Client: The target is a DUF3788 family protein, with this sequence: MAISAFDDRSKQPTEEYLKATLGSAYALWTDLQNQIALTYSASPEWGYASKKSGWGMRMRAEKGKRVVLYMTPCKDYFIASFALGEKAVEALHESDLPASVLEIIDSAQKYVEGRAVRLEVRSAADVSSVVKIAAAKMAN
The starting antibody Fv is: VH: QVQLVQSGAEVKKPGASVKVSCKASGYNFAHFNIHWVRQAPGQGLEWMGYIYPGKGKTKYNEKFKGKATMTSDTSASTAYMELSSLRSDDTAVYYCARSFLAVYTTEYWGQGTTVTVSS VL: DIVMTQSPSTLSASVGDRVTITCKASQSVFYQLAWYQQKPGKAPKLLISDATTLRSGVPSRFSGSGSGTEFTLTISSLQPDDFATYFCQQYRNLLLTFGQGTKLEIK

Backbone model:
Amino acid sequence: MAISAFDDRSKQPTEEYLKATLGSAYALWTDLQNQIALTYSASPEWGYASKKSGWGMRMRAEKGKRVVLYMTPCKDYFIASFALGEKAVEALHESDLPASVLEIIDSAQKYVEGRAVRLEVRSAADVSSVVKIAAAKMAN
Amino acid sequence: QVQLVQSGAEVKKPGASVKVSCKASGYNFAHFNIHWVRQAPGQGLEWMGYIYPGKGKTKYNEKFKGKATMTSDTSASTAYMELSSLRSDDTAVYYCARSFLAVYTTEYWGQGTTVTVSS
Amino acid sequence: DIVMTQSPSTLSASVGDRVTITCKASQSVFYQLAWYQQKPGKAPKLLISDATTLRSGVPSRFSGSGSGTEFTLTISSLQPDDFATYFCQQYRNLLLTFGQGTKLEIK
């Protein structure tokens, strides 16, 4: 089963089907997407990564062409993913992130390009956490 | 633990300048924005701008461009705001406040600095 | 500019009352709205962030609600310490703006 609810390589998600799939999380998805787009002049890019991952959306900042985050649509929620450098992680420990989110960051798999942090987004509080992580990433 | 301590009250004549300081302690000064907010007597709060000391980046409310200059000294963990060409309507309490980068809620505030401009 | 409009400007109430203060934005700020309390001669104190999130150390009688353009701060049972001026603030964009304030006075 793909992580994404959209697992057909030949069918990029439409806004209609995205809304139906996300349900109540659609408002959270659009809120987050709009905040990231405005703050970083970021553009959405749909992509099909693999049969295991399925379709996801990359938000790419105009300045420096940096990827701010990836958003993977699931049934009634979505996943926000980051590659975080150590300076961003240091800054986040001084933020007001919930302890549970800091634990996810600290335990995330380390790669050469950074920590692979994944957060489920099911509430406005989760969106707030993701916005803080994006801020730390993009400032570092 | 997080503390922002501002310089003392100032009385100035029209045309003068004033430089208000905001000394931060209890956190890594380079990781947070310092905002400046003014409050004229009997009035509400008005955002003037911020400085990000980590990179020296500033953002000004357009209303205060040319009036206010925001700087910082990272080695002293201190932010500064200079007001030039003072007029009587610059009389206000000026606050510094901290936010986490591009998350602009201001969770910690200095005690305020009263600037009085009178002839 | 996103204009933040508070109502009422002044509110008289007694200890124990339920009070409601509203804040309207001239355009959507999503959930990016904060509420502050300010007492005379003191700096503002952050009560609520992201429209509904109660900050640590703030009494549970305070609550926030709303999203988009209309927001409400509610004090469920007014205490003597709650007589102050309250401000909303949007942080949707880089030009941060505050409401005009609501002065909460003892009857």

Consultant: All the structures and binding effects discussed here are computed predictions, not laboratory measurements.

Client: The first trial combines H:Lys55Trp and L:Gln32Thr, where H: and L: mark the sequentially numbered heavy and light chains and target residues take no prefix. What happens?

Consultant: The pair is predicted to weaken binding. H:Lys55 originally hydrogen-bonds to the backbone of Ala139, and L:Gln32 lies against Gln35 and hydrogen-bonds to it. Bulky tryptophan and short threonine may fail to replace those bonds, but the variant has no reliable pose to check.

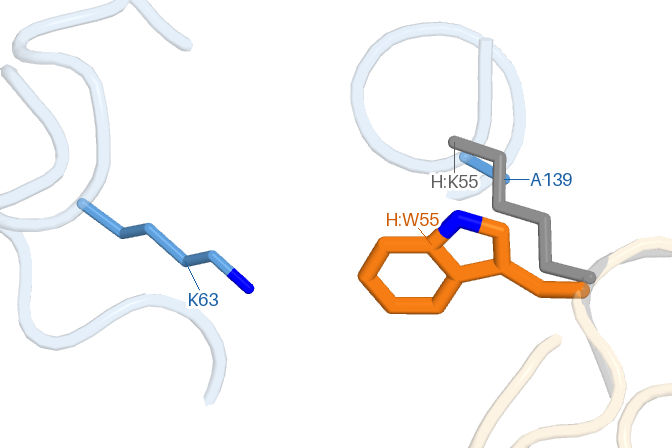
H:Lys55Trp is overlaid on the earlier pose near Lys63 and Ala139, with the old side chain gray, the new one orange and target residues blue. Throughout, dashed lines are the polar contacts of just the one model drawn; some don't hold up in repeat predictions, and the text doesn't count them.

Client: What about H:Phe100Ile with L:Arg92Tyr?

Consultant: They are predicted to impair binding. In the starting design, H:Phe100 of CDR-H3 nestles among Ala91, Leu92, Ser95, Lys132 and Ala136, while L:Arg92 rests on Leu38. Isoleucine may fill that largely nonpolar site less fully, though the new pose is uncertain and either edit could be responsible.

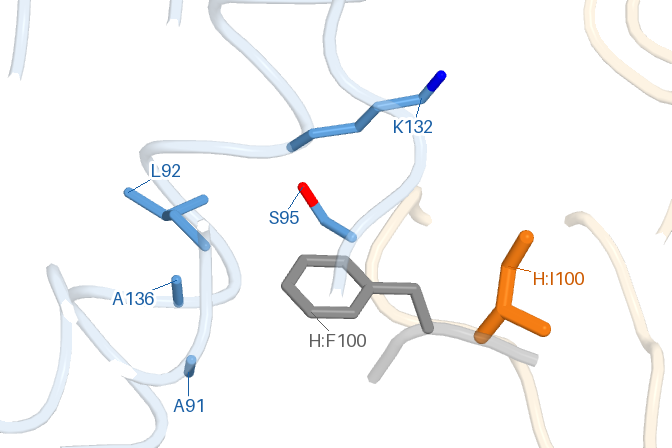
H:Phe100Ile is shown with Ala91, Leu92, Ser95, Lys132 and Ala136.

Client: And H:Tyr52Asp with H:Ala102Leu?

Consultant: This combination is predicted to weaken binding. H:Tyr52 leans on Ala139, and H:Ala102 just grazes Thr39, Tyr40 and Ala135. Aspartate removes an aromatic surface and leucine might crowd the helices, but without a dependable pose both explanations are guesses.

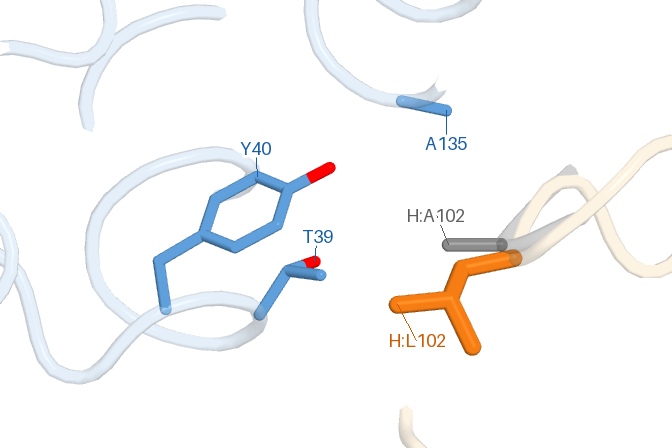
H:Ala102Leu appears beside Thr39, Tyr40 and Ala135.

Client: What does L:Phe30Ser do alone?

Consultant: It is predicted to impair binding. This CDR-L1 ring lies against Asp31 and Asn34. Small, polar serine probably offers too little surface to replace it, although its own contacts cannot be trusted.

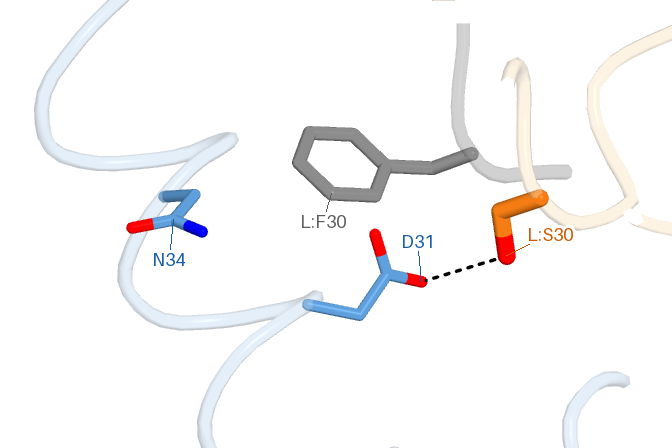
L:Phe30Ser is shown with Asp31 and Asn34.

Client: How does H:Val103Trp fare?

Consultant: Tryptophan is predicted to weaken binding, so the starting design remains the current lead. The valine fits against Val131 and Lys132, and the variant finds no convincing pose. A double ring may be too large so close to the helix.

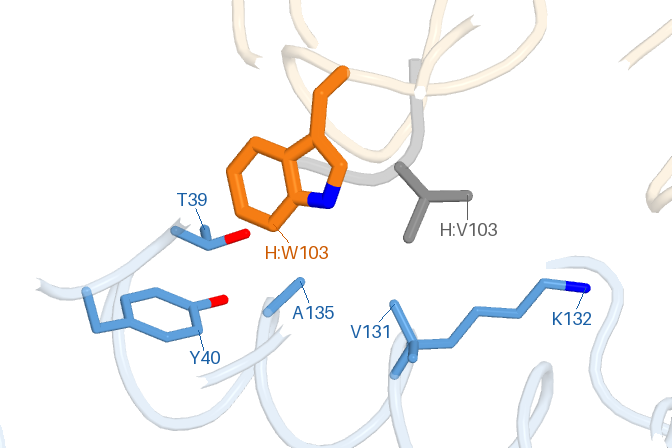
H:Val103Trp is overlaid on the earlier pose near Thr39, Tyr40, Val131, Lys132 and Ala135.

Client: What comes of H:Thr106Phe?

Consultant: It is predicted to strengthen binding greatly, and this variant becomes the current lead. Neither residue at this CDR-H3 position touches the target consistently. Elsewhere, H:Phe32 gains contact with Ser95 and L:Phe30 with Ala27, while H:His31 leaves Glu90, and H:Tyr52 and H:Lys55 lose their hold on Ala139. These exchanges do not explain the gain. Perhaps the ring steadies the loop from within the antibody.

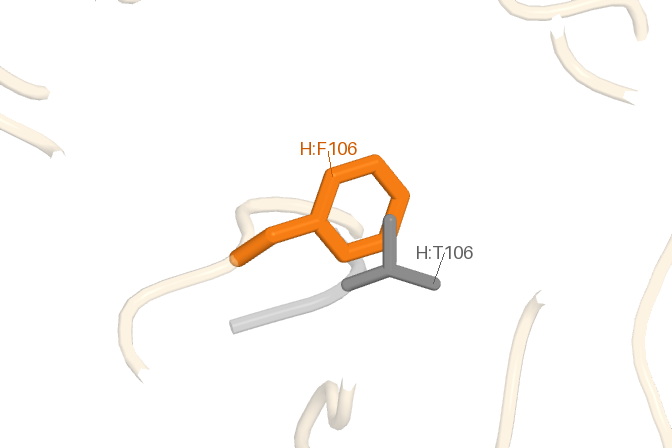
H:Thr106Phe is shown with no target residue close enough to draw.

Client: On that background, what does L:Gln32Arg do?

Consultant: Arginine is predicted to improve binding and is carried forward. It keeps the hydrogen bond to Gln35, packs against that residue and adds a salt bridge to Asp31. Its long, positive side chain seems well suited to reaching the acidic group. Packing also shifts elsewhere: H:His31 regains Glu90 and H:Tyr52 regains Ala139, for example, while L:Phe30 leaves Ala27 and Leu28.

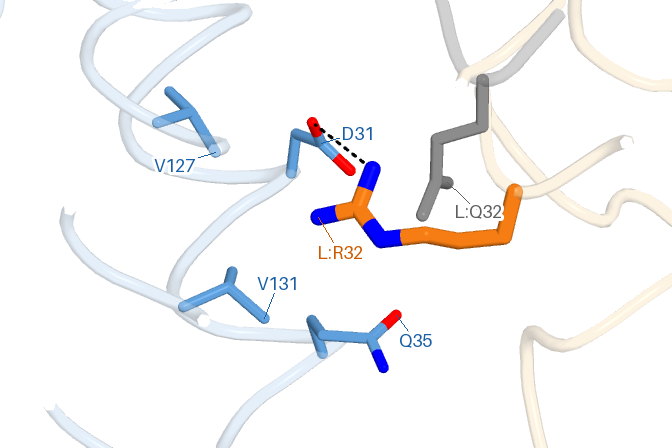
L:Gln32Arg appears with Asp31, Gln35, Val127 and Val131.

Client: What about L:Phe30Gln?

Consultant: That edit is predicted to weaken binding sharply. Phenylalanine touches Asn34 in the current lead, whereas glutamine makes no lasting target contact. The pose shifts and H:Phe100 loses Ala136, suggesting that the CDR-L1 ring helps seat the whole antibody.

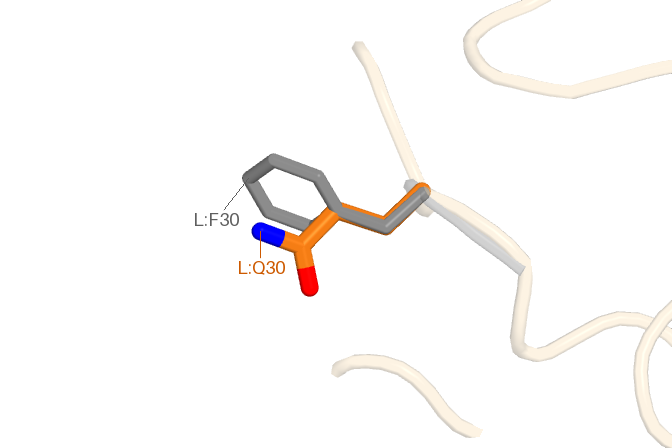
L:Phe30Gln is shown with the old binder laid onto the new pose and no target residue in range.

Client: And L:Phe30Lys together with L:Arg55Asn?

Consultant: They are predicted to impair binding severely. They remove both the ring beside Asn34 and the CDR-L2 charge that forms a salt bridge with Asp96. Either loss could matter, and no trustworthy pose emerges.

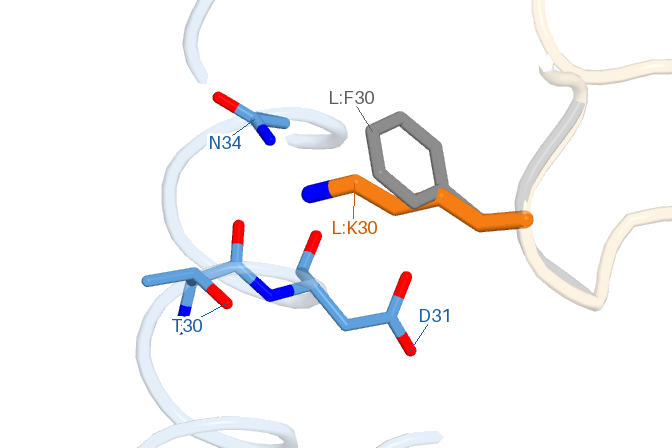
L:Phe30Lys is overlaid on the earlier pose near Thr30, Asp31 and Asn34.

Client: How about L:Phe30Asn with L:Arg32Tyr?

Consultant: This pair is predicted to weaken binding greatly. L:Asn30 hydrogen-bonds to Asp31, and L:Tyr32 to both Asp31 and Gln35. However, the salt bridge disappears, along with the ring's contact with Asn34 and that of L:Arg92 with Leu38. The new hydrogen bonds apparently cannot compensate.

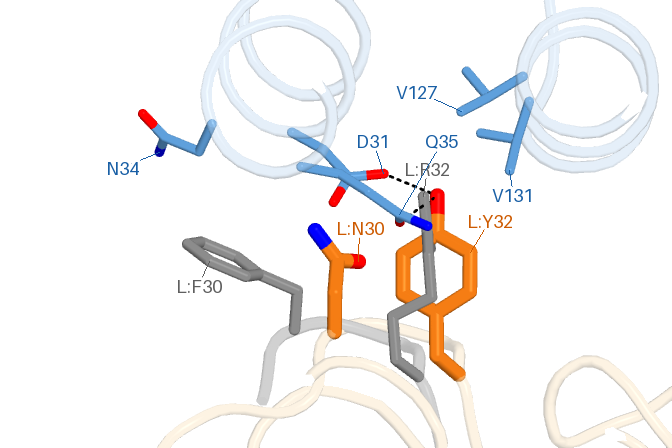
L:Arg32Tyr and L:Phe30Asn appear with Asp31, Asn34, Gln35, Val127 and Val131.

Client: What does L:Leu95Pro do?

Consultant: It is predicted to leave binding about the same and is not kept. Neither residue at this CDR-L3 position steadily touches the target, which may explain the tolerance. L:Tyr31 picks up Ala124 and L:Arg92 gains a backbone hydrogen bond with Gln35, while L:Phe30 loses Asn34.

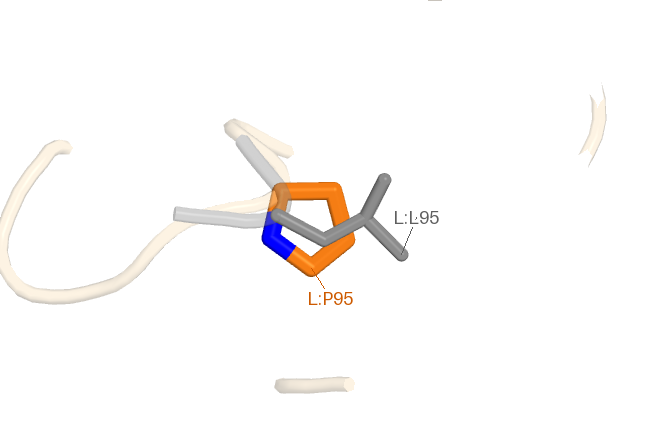
L:Leu95Pro is shown with no target residue near enough to draw.

Client: What happens with H:Lys55Leu and H:Ala102Val?

Consultant: Together they are predicted to impair binding substantially. In the current lead, H:Lys55 only brushes Ala139, as H:Ala102 does Thr39, Tyr40 and Ala135. Such light contacts hardly explain the drop, and the variant cannot be placed reliably. Crowding at H:102 would fit both valine and the earlier leucine, but neither is tried alone.

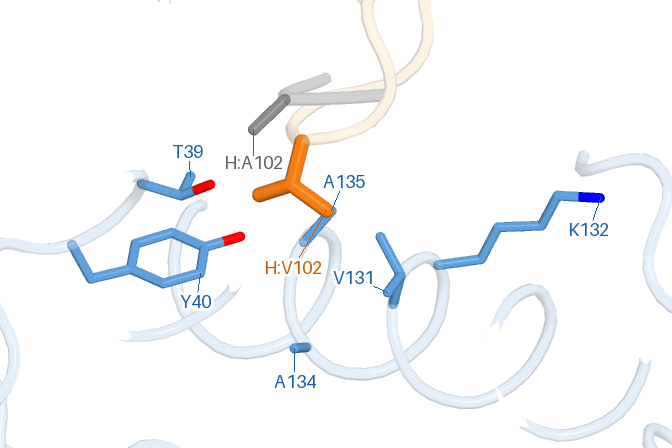
H:Ala102Val is overlaid on the earlier pose near Thr39, Tyr40, Val131 and Ala135.

Client: And H:His31Met?

Consultant: Methionine is predicted to weaken binding. It preserves the CDR-H1 packing against Glu90 and Ala91 but cannot donate histidine's hydrogen bond to Glu94. The backbone hydrogen bond of H:Asn28 with Glu94 also goes, as does the contact of L:Phe30 with Asn34. Glu94 seems to need a polar partner.

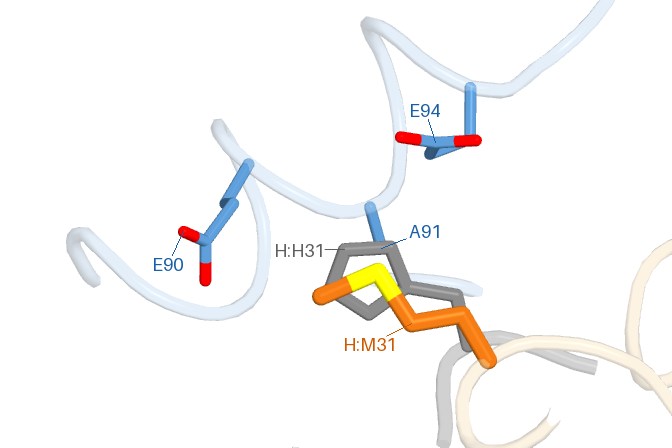
H:His31Met is shown with Glu90, Ala91 and Glu94.

Client: What does L:Arg32Tyr do by itself?

Consultant: Alone, it is predicted to impair binding heavily. Tyrosine hydrogen-bonds to Asp31 and Gln35 but cannot form the salt bridge, which points to arginine's charge as the useful feature. Despite some new packing elsewhere, H:Tyr52 also loses Ala139, and H:Phe100 and H:Leu101 lose Ala136.

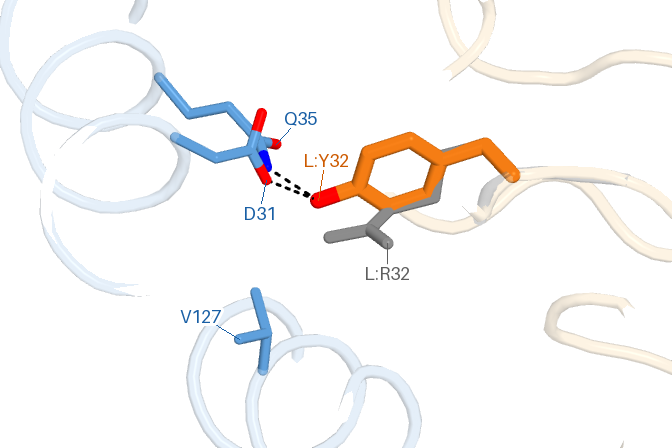
L:Arg32Tyr appears with Asp31, Gln35 and Val127, with the old binder laid onto the new pose.

Client: How do H:Tyr52His and L:Arg32Ile fare?

Consultant: They are predicted to weaken binding drastically. Histidine offers a smaller ring where tyrosine meets Ala139, and isoleucine cannot reproduce arginine's polar bonds to Asp31 and Gln35. The lost charge is a plausible cause, but the pose is unresolved and the histidine may contribute.

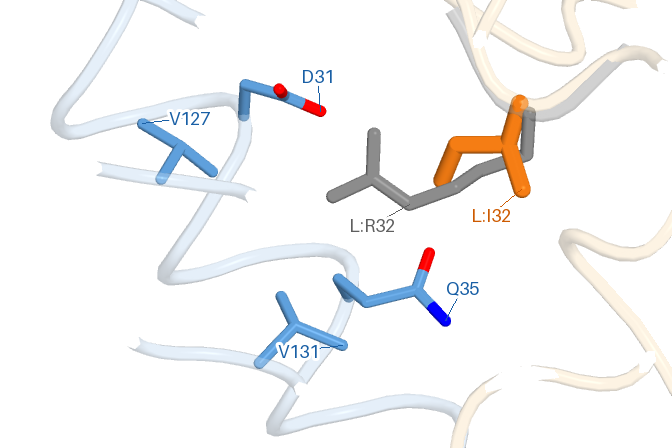
L:Arg32Ile is overlaid on the earlier pose near Asp31, Gln35, Val127 and Val131.

Client: What about H:Ala30Asn with H:Thr105Asn?

Consultant: The pair is predicted to improve binding, and both edits join the current lead. Neither position, in CDR-H1 and CDR-H3 respectively, has a stable target contact before or after. L:Arg92 gains a backbone hydrogen bond with Gln35, but that also appears with L:Leu95Pro without net benefit. The contacts leave the gain unexplained, and neither edit can be credited separately.

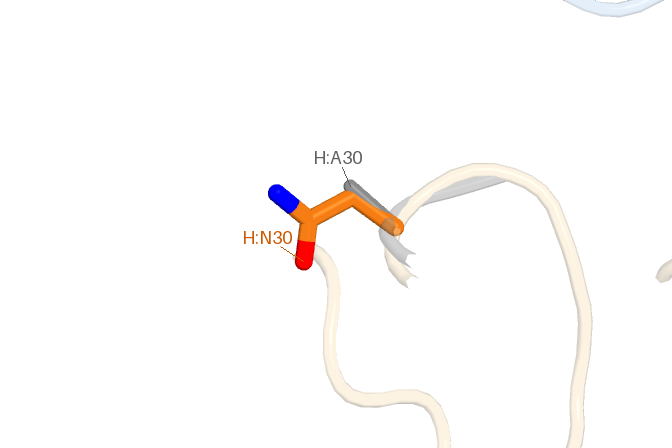
H:Ala30Asn is shown with no target residue within drawing range.

Client: And H:Phe100Met with L:Arg55Lys?

Consultant: These edits are predicted to impair binding greatly. Methionine stays nonpolar but lacks the flat ring that sits among Leu92, Lys132 and their neighbours. Lysine stays positive but lacks arginine's forked group for pairing with Asp96. Shape may therefore matter at one or both sites, though no credible pose shows how.

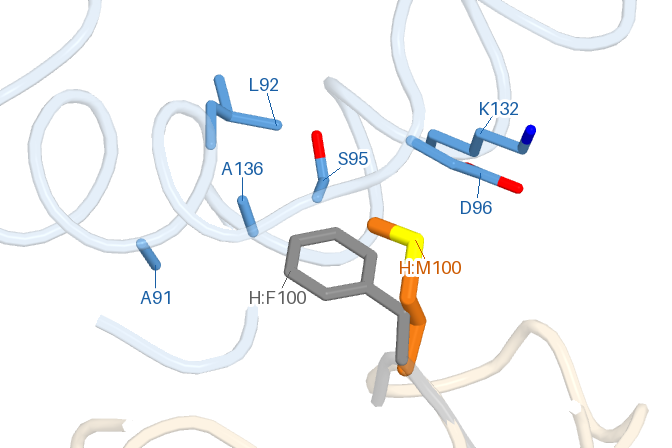
H:Phe100Met is shown with Ala91, Leu92, Ser95, Asp96, Lys132 and Ala136.

Client: Which design comes out best overall?

Consultant: The one carrying H:Thr106Phe, L:Gln32Arg, H:Ala30Asn and H:Thr105Asn, a set predicted to strengthen binding greatly over the start. Its sequence is: VH: QVQLVQSGAEVKKPGASVKVSCKASGYNFNHFNIHWVRQAPGQGLEWMGYIYPGKGKTKYNEKFKGKATMTSDTSASTAYMELSSLRSDDTAVYYCARSFLAVYNFEYWGQGTTVTVSS VL: DIVMTQSPSTLSASVGDRVTITCKASQSVFYRLAWYQQKPGKAPKLLISDATTLRSGVPSRFSGSGSGTEFTLTISSLQPDDFATYFCQQYRNLLLTFGQGTKLEIK

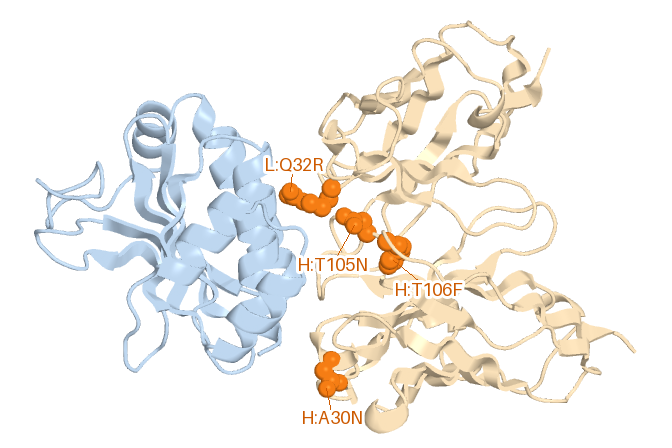
The whole final complex shows the target in pale blue and the binder in pale orange, with side chains that differ from the start as orange spheres.

Client: What does this target want from a binder?

Consultant: The predictions favor a nonpolar centre with polar partners for the surrounding acidic residues. H:Phe100, H:Leu101 and H:Val103 cover the helical surface around Leu92, Lys132 and Ala136, with H:Tyr52 beside Ala139. Around them, L:Arg32 pairs with Asp31 and L:Arg55 with Asp96, while H:His31 hydrogen-bonds to Glu94 and L:Asp50 to Ser128.

Single edits give the clearest preferences: arginine at L:32, phenylalanine at L:30, a hydrogen-bond donor at H:31, a compact side chain at H:103, and phenylalanine at H:106 despite its lack of steady target contact. The asparagines at H:30 and H:105 are favored as a pair.

The predictions argue against polar replacements for L:Phe30, a neutral residue at L:32 and great bulk at H:103. Less certainly, since the evidence comes from paired edits, they also discourage enlarging H:Ala102 or replacing H:Tyr52, H:Lys55, H:Phe100 or L:Arg55.